Shaping a minibinder against a winged helix-turn-helix regulator

The surface covered by this binder runs from a small set of strands onto neighboring helices and loops, mixing nonpolar patches with polar and charged side chains. It belongs to a winged helix-turn-helix transcriptional regulator from a Pseudomonas species. The structures and binding outcomes described here all come from computation, with nothing measured.

The target sequence: MGLILRKNKIERPTNCPLTDVVDLLSKAWALAIIWNLSILPRRFGELRHDLPTISARVLSIRLHELEARGLVVRQPMQSPPPSSQYVLSALSQDFLPILNDLTKIGHRLTNMTPEYNEFS

The starting design, an 82-residue minibinder: SESMRRGAKSVVAQYPDEEIEEQVKKAKKRIKRLERELKEYSKDKKMAKRYKLMIEFQKVLLKLLKERLKEVFKREGKPGVE

Folding the sequences together gives this model.
């Protein structure tokens, strides 16, 4: 082993978890679906009610992608007619505090612009 | 309620045995935070209802995590969680 002359560069991570999360959540409706599922398990129709402008086809595609990426679990219900409910996965449970903080920041952004005072 | 129990069961099933004790602690922390934040929405009925539902689900999840932790400790001979 050679002499360690400098341990001096901050090495860039080769697998950045933030990049993976941003890629997934940047798709249309992904974050909104996750936020609504963070409340409690929801059936497909309940999600459509919560997100009234989403088409059924888009909702189905997004749920499939979120399930494939391990963020959502689809649970078939046994009662007729057959249906599914969706729940945030175990991994996604750690997302809840982050989602809540994002909501608080969103409220502040909606009520404030750099050029205007809310008391003007 | 049955929807919440089935959903919580599927989440608990995803954790390996060695993580269950930590997940009990995390669920307790999430509930405490949600209860604190619920007070911030006492005058916003829609948000308060959402927080109450989130707390309810997390409590169901915590109950199931505690039950599983007791089963894990039985197999390993450790005291159960309360």
């Amino acid at each position: 082993m050679g002499l360690i002359l400098r341990k001096n560069k901050i090495e860039r991570p080769t697998n950045c978890p933030l990049t993976d999360v941003v890629d997934l959540l940047s798709k249309a409706w992904a974050l909104a679906i996750i936020w609504n599922l963070s409340i409690l398990p929801r059936r497909f129709g309940e999600l459509r009610h919560d997100l009234p402008t989403i088409s059924a086809r888009v909702l189905s595609i997004r749920l499939h992608e979120l399930e494939a990426r391990g963020l959502v679990v689809r649970q078939p219900m046994q009662s007729p007619p057959p249906s599914s409910q969706y729940v945030l996965s175990a991994l996604s449970q750690d997302f809840l505090p982050i989602l809540n903080d994002l909501t608080k920041i969103g409220h502040r952004l909606t009520n404030m612009t750099p050029e205007y005072n809310e008391f003007s | 309620s049955e929807s919440m129990r089935r959903g919580a069961k599927s989440v608990v099933a995803q954790y390996p045995d060695e993580e269950i004790e930590e997940q009990v602690k995390k669920a307790k922390k999430r509930i405490k935070r949600l209860e604190r934040e619920l007070k911030e929405y006492s005058k916003d009925k829609k948000m308060a209802k959402r927080y109450k539902l989130m707390i309810e689900f997390q409590k169901v999840l915590l109950k199931l995590l505690k039950e599983r932790l007791k089963e894990v400790f039985k197999r390993e001979g450790k005291p159960g969680v309360e």

The binder's first helix lies against target Q75, Q85 and A90. Its second follows the target helix carrying D94, L96, D101 and K104, and its third covers target I39, L40 and P41. Every substitution is in the binder, and each mutant is built from, and compared with, the best design so far.

1. Once F57Y is introduced, the design becomes a tighter binder in the prediction. The phenylalanine in the third helix rests on target P41, and tyrosine keeps that contact while also reaching L40. Elsewhere, binder Y41 meets target H107, while binder R33 and M54 stop leaning on target P97 and S38, respectively. Fuller coverage of the nonpolar loop may explain the gain. F57Y is carried forward.

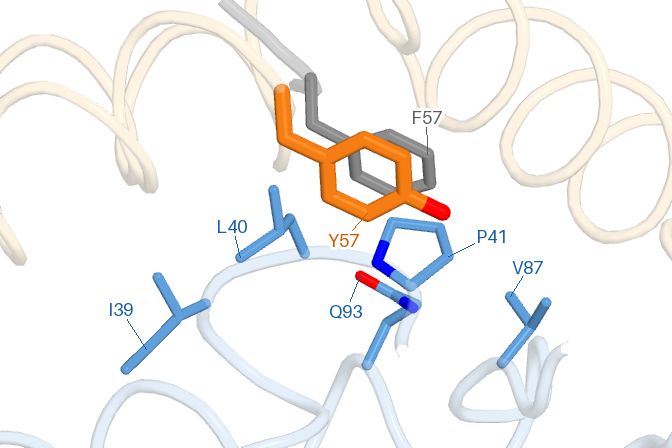
F57Y, with the old side chain in gray, the new one in orange and target I39, L40, P41, V87 and Q93 in blue. Only one of the repeated predictions is pictured each time, with dashes for its possible hydrogen bonds; the text follows the consensus of the predictions, so the two can differ.

2. Following M54V, the target is predicted to be bound far worse than by the best design so far. Methionine and valine both touch target I39 from the third helix, so the contacts do not explain the drop. M54 stays.

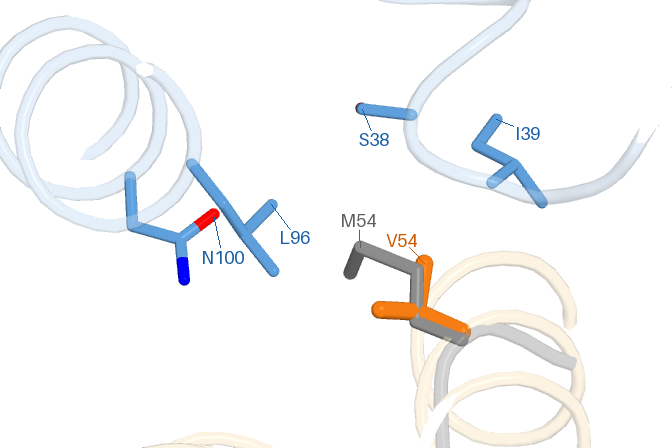
M54V beside target S38, I39, L96 and N100.

3. R30E is a large predicted loss for binding. Arginine in the second helix lies against target L96, whereas glutamate hydrogen-bonds to target N100. Binder Y15 also loses its hydrogen bond to the backbone of target A90. The new polar link seems a poor trade for that bond and the packing a long side chain offers a leucine. R30 is retained.

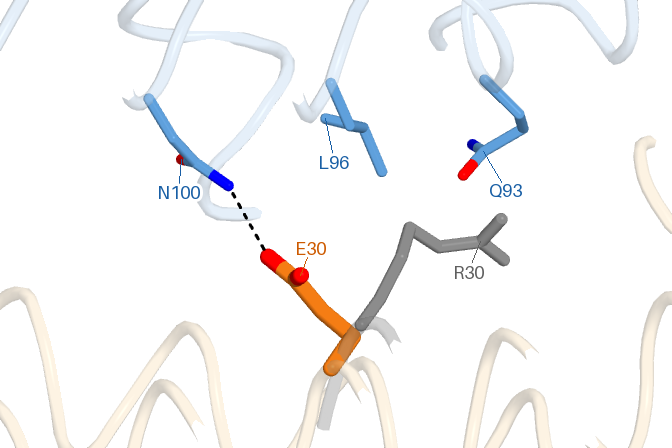
R30E with target Q93, L96 and N100.

4. Once S10L is introduced, the binder is expected to hold more tightly. The small serine in the first helix only grazes target Q75 and V87, while leucine settles against V73 and Q75 on the target's strands. A larger nonpolar side chain probably covers surface that serine leaves open. S10L joins F57Y in the best design so far.

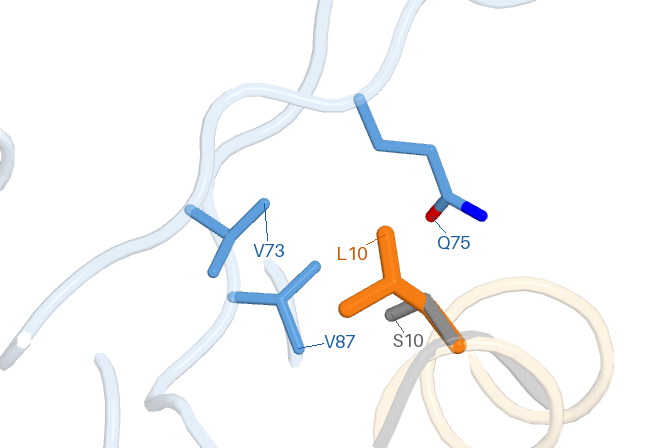
S10L with target V73, Q75 and V87.

5. Following R6Q, the target is predicted to be bound about as well as before. Both residues sit against target M77 from the first helix and hydrogen-bond to target Q75 through their backbone, an interaction that needs no positive charge. The substitution is not adopted here.

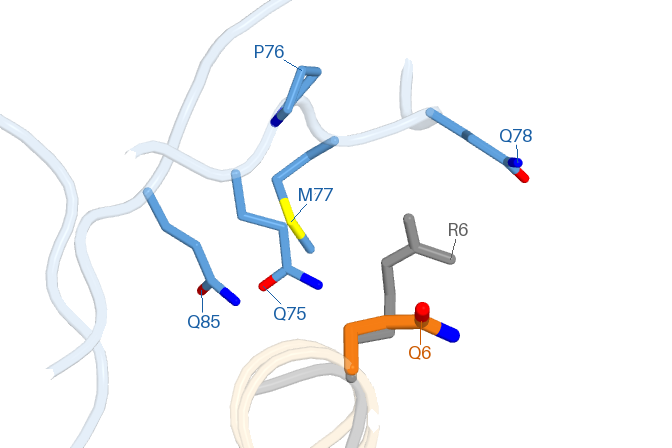
R6Q near target Q75, M77 and Q85.

6. E37D is roughly binding-neutral in the prediction. Aspartate is shorter than glutamate, but it preserves the salt bridge from the second helix to target K104 and also nestles against that lysine. Either acid appears able to reach its partner. The best design so far is unchanged.

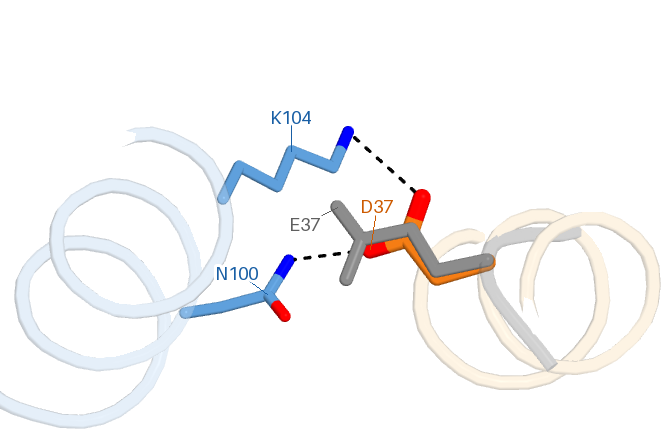
E37D with target N100 and K104.

7. Once Y15R is introduced, the modelled binder becomes neither noticeably tighter nor weaker. In the loop after the first helix, arginine keeps tyrosine's contact with target A90 and the hydrogen bond to its backbone. It adds a salt bridge to target D94, but binder K26 loses its own bridge there, and binder V11 leaves target Q93. The gain and losses may cancel. Y15 stays.

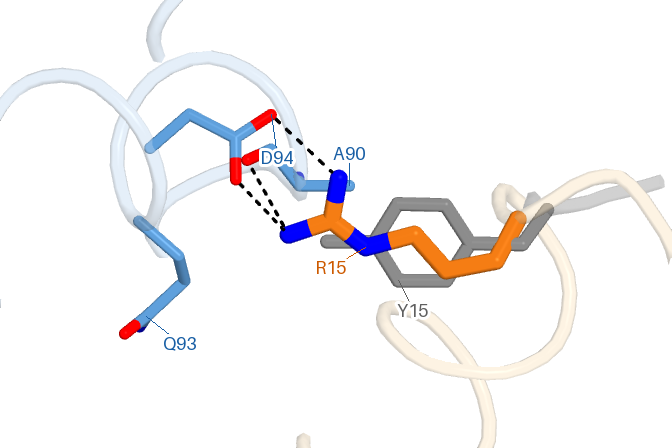
Y15R beside target A90, Q93 and D94.

8. Following K26I, R30L, R33Q and L61R together, predicted binding is far worse. In the second helix, I26 gives up the salt bridge to target D94, Q33 trades the bridge to target D101 for a hydrogen bond, and L30 still touches target L96. In the third, R61 makes fuller contact with target Q93. Binder V11 and R50 lose target Q93 and W35, respectively. Weaker pairing with the target's acids is a plausible cause, though no substitution is isolated. None is kept.

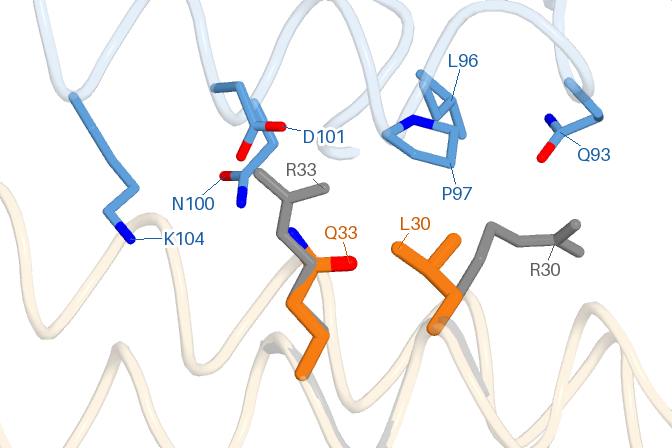
R33Q and R30L with target L96, P97, D101 and K104.

9. L53Q is computed to be about neutral for binding. Glutamine rests on target I39 from the third helix, as leucine does, which suggests that this contact does not require a fully nonpolar side chain. L53 remains.

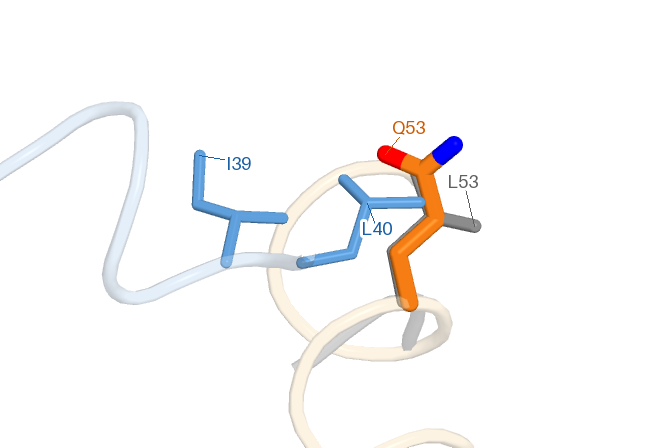
L53Q next to target I39 and L40.

10. Once M54T is introduced, the binder is predicted to hold about as tightly as before. Threonine maintains methionine's contact with target I39. It resembles valine in size and branching, so neither feature alone accounts for the poor result of M54V. Its hydroxyl may matter, but the contacts do not show how. M54 is retained.

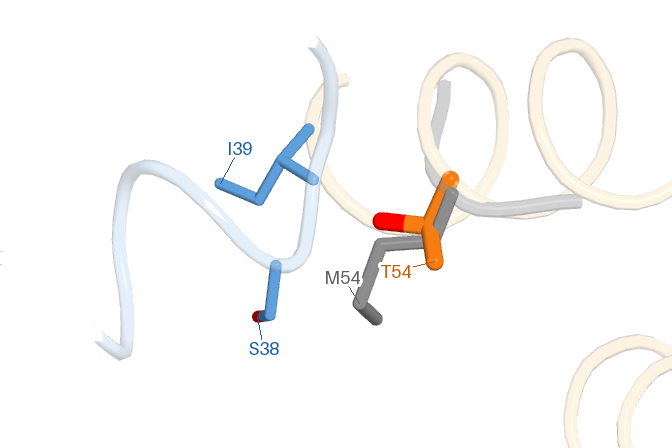
M54T with target S38 and I39.

11. Following D44K, the target is expected to be bound about as well as by the best design so far. This binder loop position only brushes target H107 with either charge, perhaps explaining why the reversal matters so little. Meanwhile, contact with target W35 passes from binder R50 to M54. D44 stays.

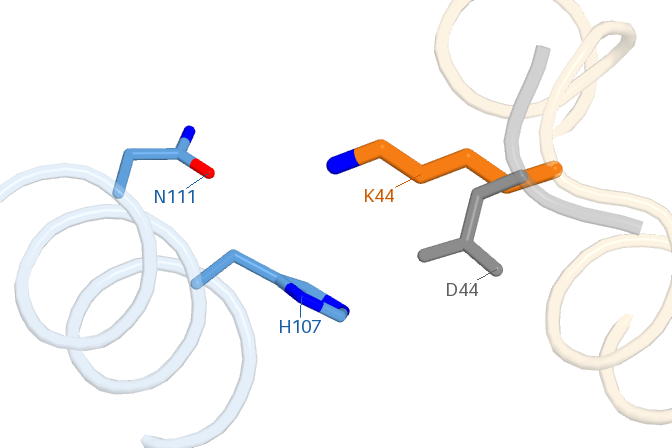
D44K near target H107 and N111.

12. R6N is essentially binding-neutral as modelled. Like arginine and glutamine, asparagine touches target M77 and keeps the backbone hydrogen bond to target Q75. This strengthens the inference that the main chain matters more here than the choice of side chain. R6N is set aside.

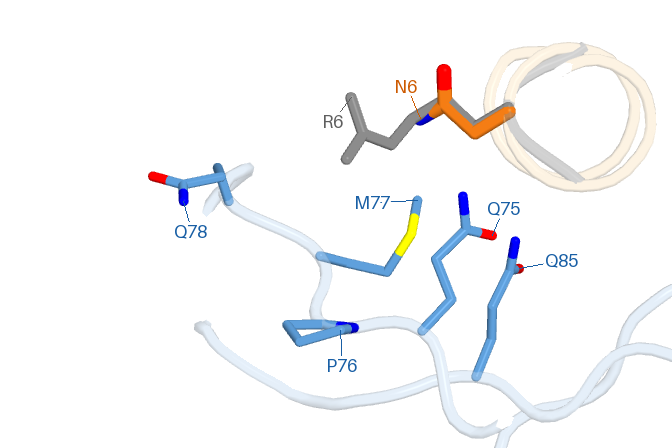
R6N with target Q75, M77 and Q85.

13. Once R30K, R33L, E40N and Q58E are introduced, the design becomes a far weaker binder in the prediction. K30 leaves target L96 and only skims Q93, while L33 loses the salt bridge to target D101. Faint contacts also fade at binder positions 40 (with target K104) and 58 (with target Q93 and L96). Elsewhere, binder V11 parts from target Q93, binder Y15 loses its hydrogen bond to target A90, and binder E37 its bridge to target K104. The loosening looks widespread and cannot be assigned to one substitution. All are discarded.

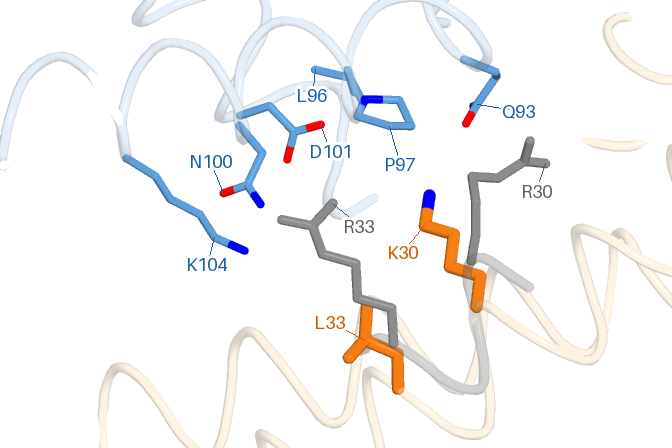
R33L and R30K with target Q93, L96, D101 and K104.

14. Following V11L, Q14M, Y15R and Y57V, the target is predicted to be bound far worse. Beforehand, binder V11, Q14 and Y15 gather around target A90, and binder Y57 covers target L40 and P41. The mutant cannot be placed reliably on the target, so its contacts are unknown. Methionine lacks glutamine's hydrogen-bonding amide and valine lacks tyrosine's reach, but these are only possible causes. Y15R alone makes little difference. The set is dropped.

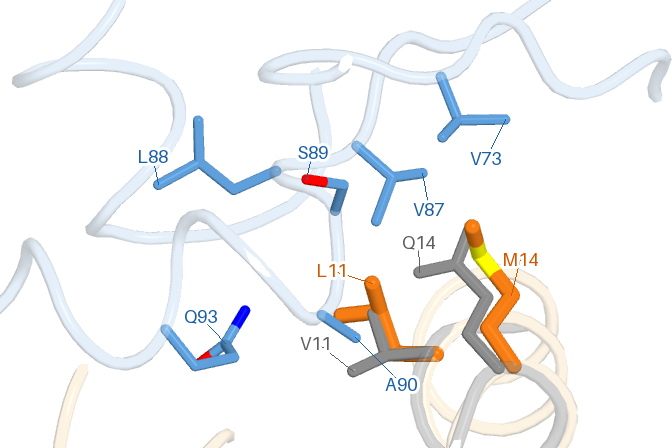
V11L and Q14M, with the mutant laid onto the earlier design's pose, near target V73, V87, A90 and Q93.

15. S3F is a large loss for predicted binding. Serine, early in the first helix, hydrogen-bonds to target Q85 through both backbone and side chain. Phenylalanine keeps only the backbone bond while pressing against target P41, R42, R43, M77 and Q85. Binder G7 gains a backbone hydrogen bond to target Q85, and binder R6 loses its own to target Q75. The bulky ring may shift the helix, with the added contact failing to repay the lost bonds. S3 stays.

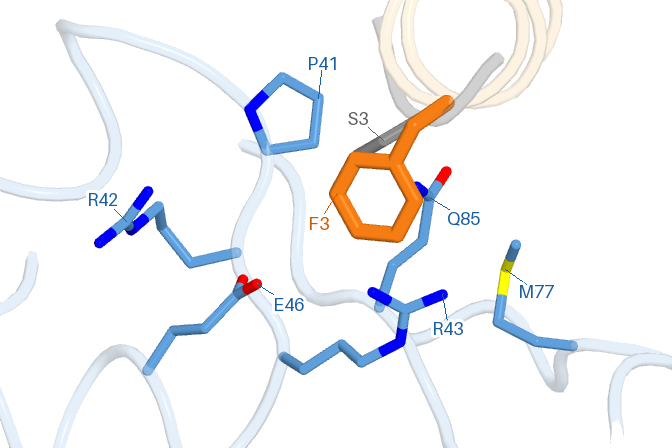
S3F among target P41, R42, R43, M77 and Q85.

16. Once R6Q, I20V, E37D and R50D are introduced, the design becomes a tighter predicted binder. Q6 keeps its backbone bond to target Q75 but leaves M77, and position 20 in the second helix has no lasting target contact before or after. D37 keeps the bridge to target K104, rests against it and hydrogen-bonds to target N100. In the third helix, D50 holds target I39 but releases W35, which binder M54 picks up. Binder D44 gains a hydrogen bond to target H107, and binder Y51 meets target N100. Closer engagement around N100 and H107 may explain the gain. R6Q and E37D are each neutral alone and the others are not tried separately, so no single substitution earns the credit. All four are kept.

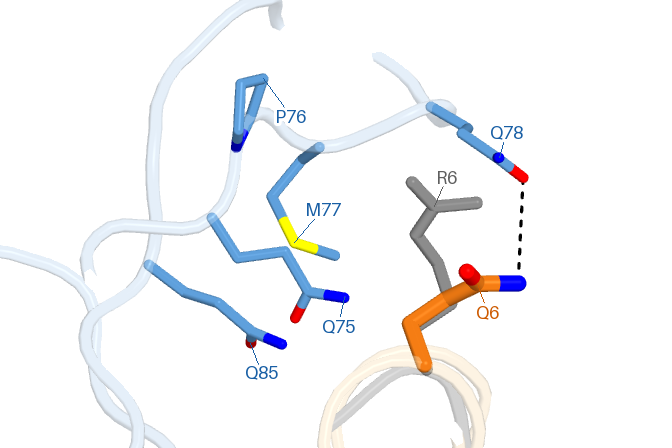
R6Q beside target Q75, M77 and Q85.

The overall best design carries R6Q, S10L, I20V, E37D, R50D and F57Y. It is predicted to bind far better than the start, and its interface is modelled with confidence.

Its sequence: SESMRQGAKLVVAQYPDEEVEEQVKKAKKRIKRLERDLKEYSKDKKMAKDYKLMIEYQKVLLKLLKERLKEVFKREGKPGVE

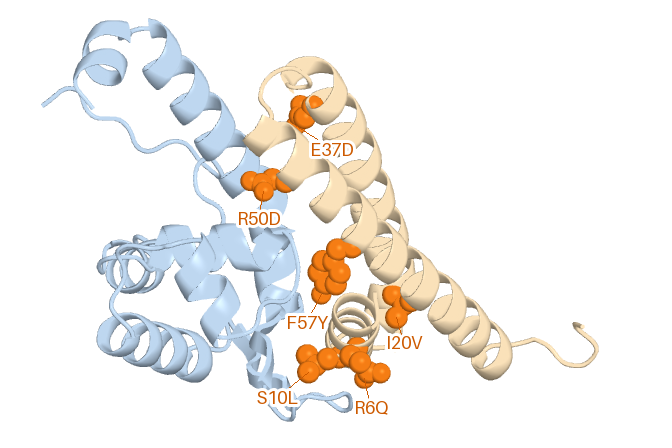
The whole final complex, with the target in pale blue, the binder in pale orange and the side chains that differ from the start as orange spheres.

What does this target want from a binder? The predictions favor leucine at binder position 10, against target V73 and Q75, and tyrosine at 57, over target L40 and P41. They also favor a small hydrogen-bonding serine at 3 for target Q85, and the best design keeps side chains at 14 and 15 that bond to the backbone of target A90. Along the second helix, they favor arginine at 30 against target L96 and, less directly, matched charges: positive residues at 26 and 33 for target D94 and D101, and an acid at 37 for target K104.

Binder positions 6, 44 and 53 tolerate the polar replacements tried, while 54 accepts methionine or threonine against target I39. The predictions argue against phenylalanine at 3, glutamate at 30 and valine at 54, and against stripping several of the second helix's interactions at once. Added bulk appears to pay where it fills an open patch without disturbing the hydrogen bonds already in place.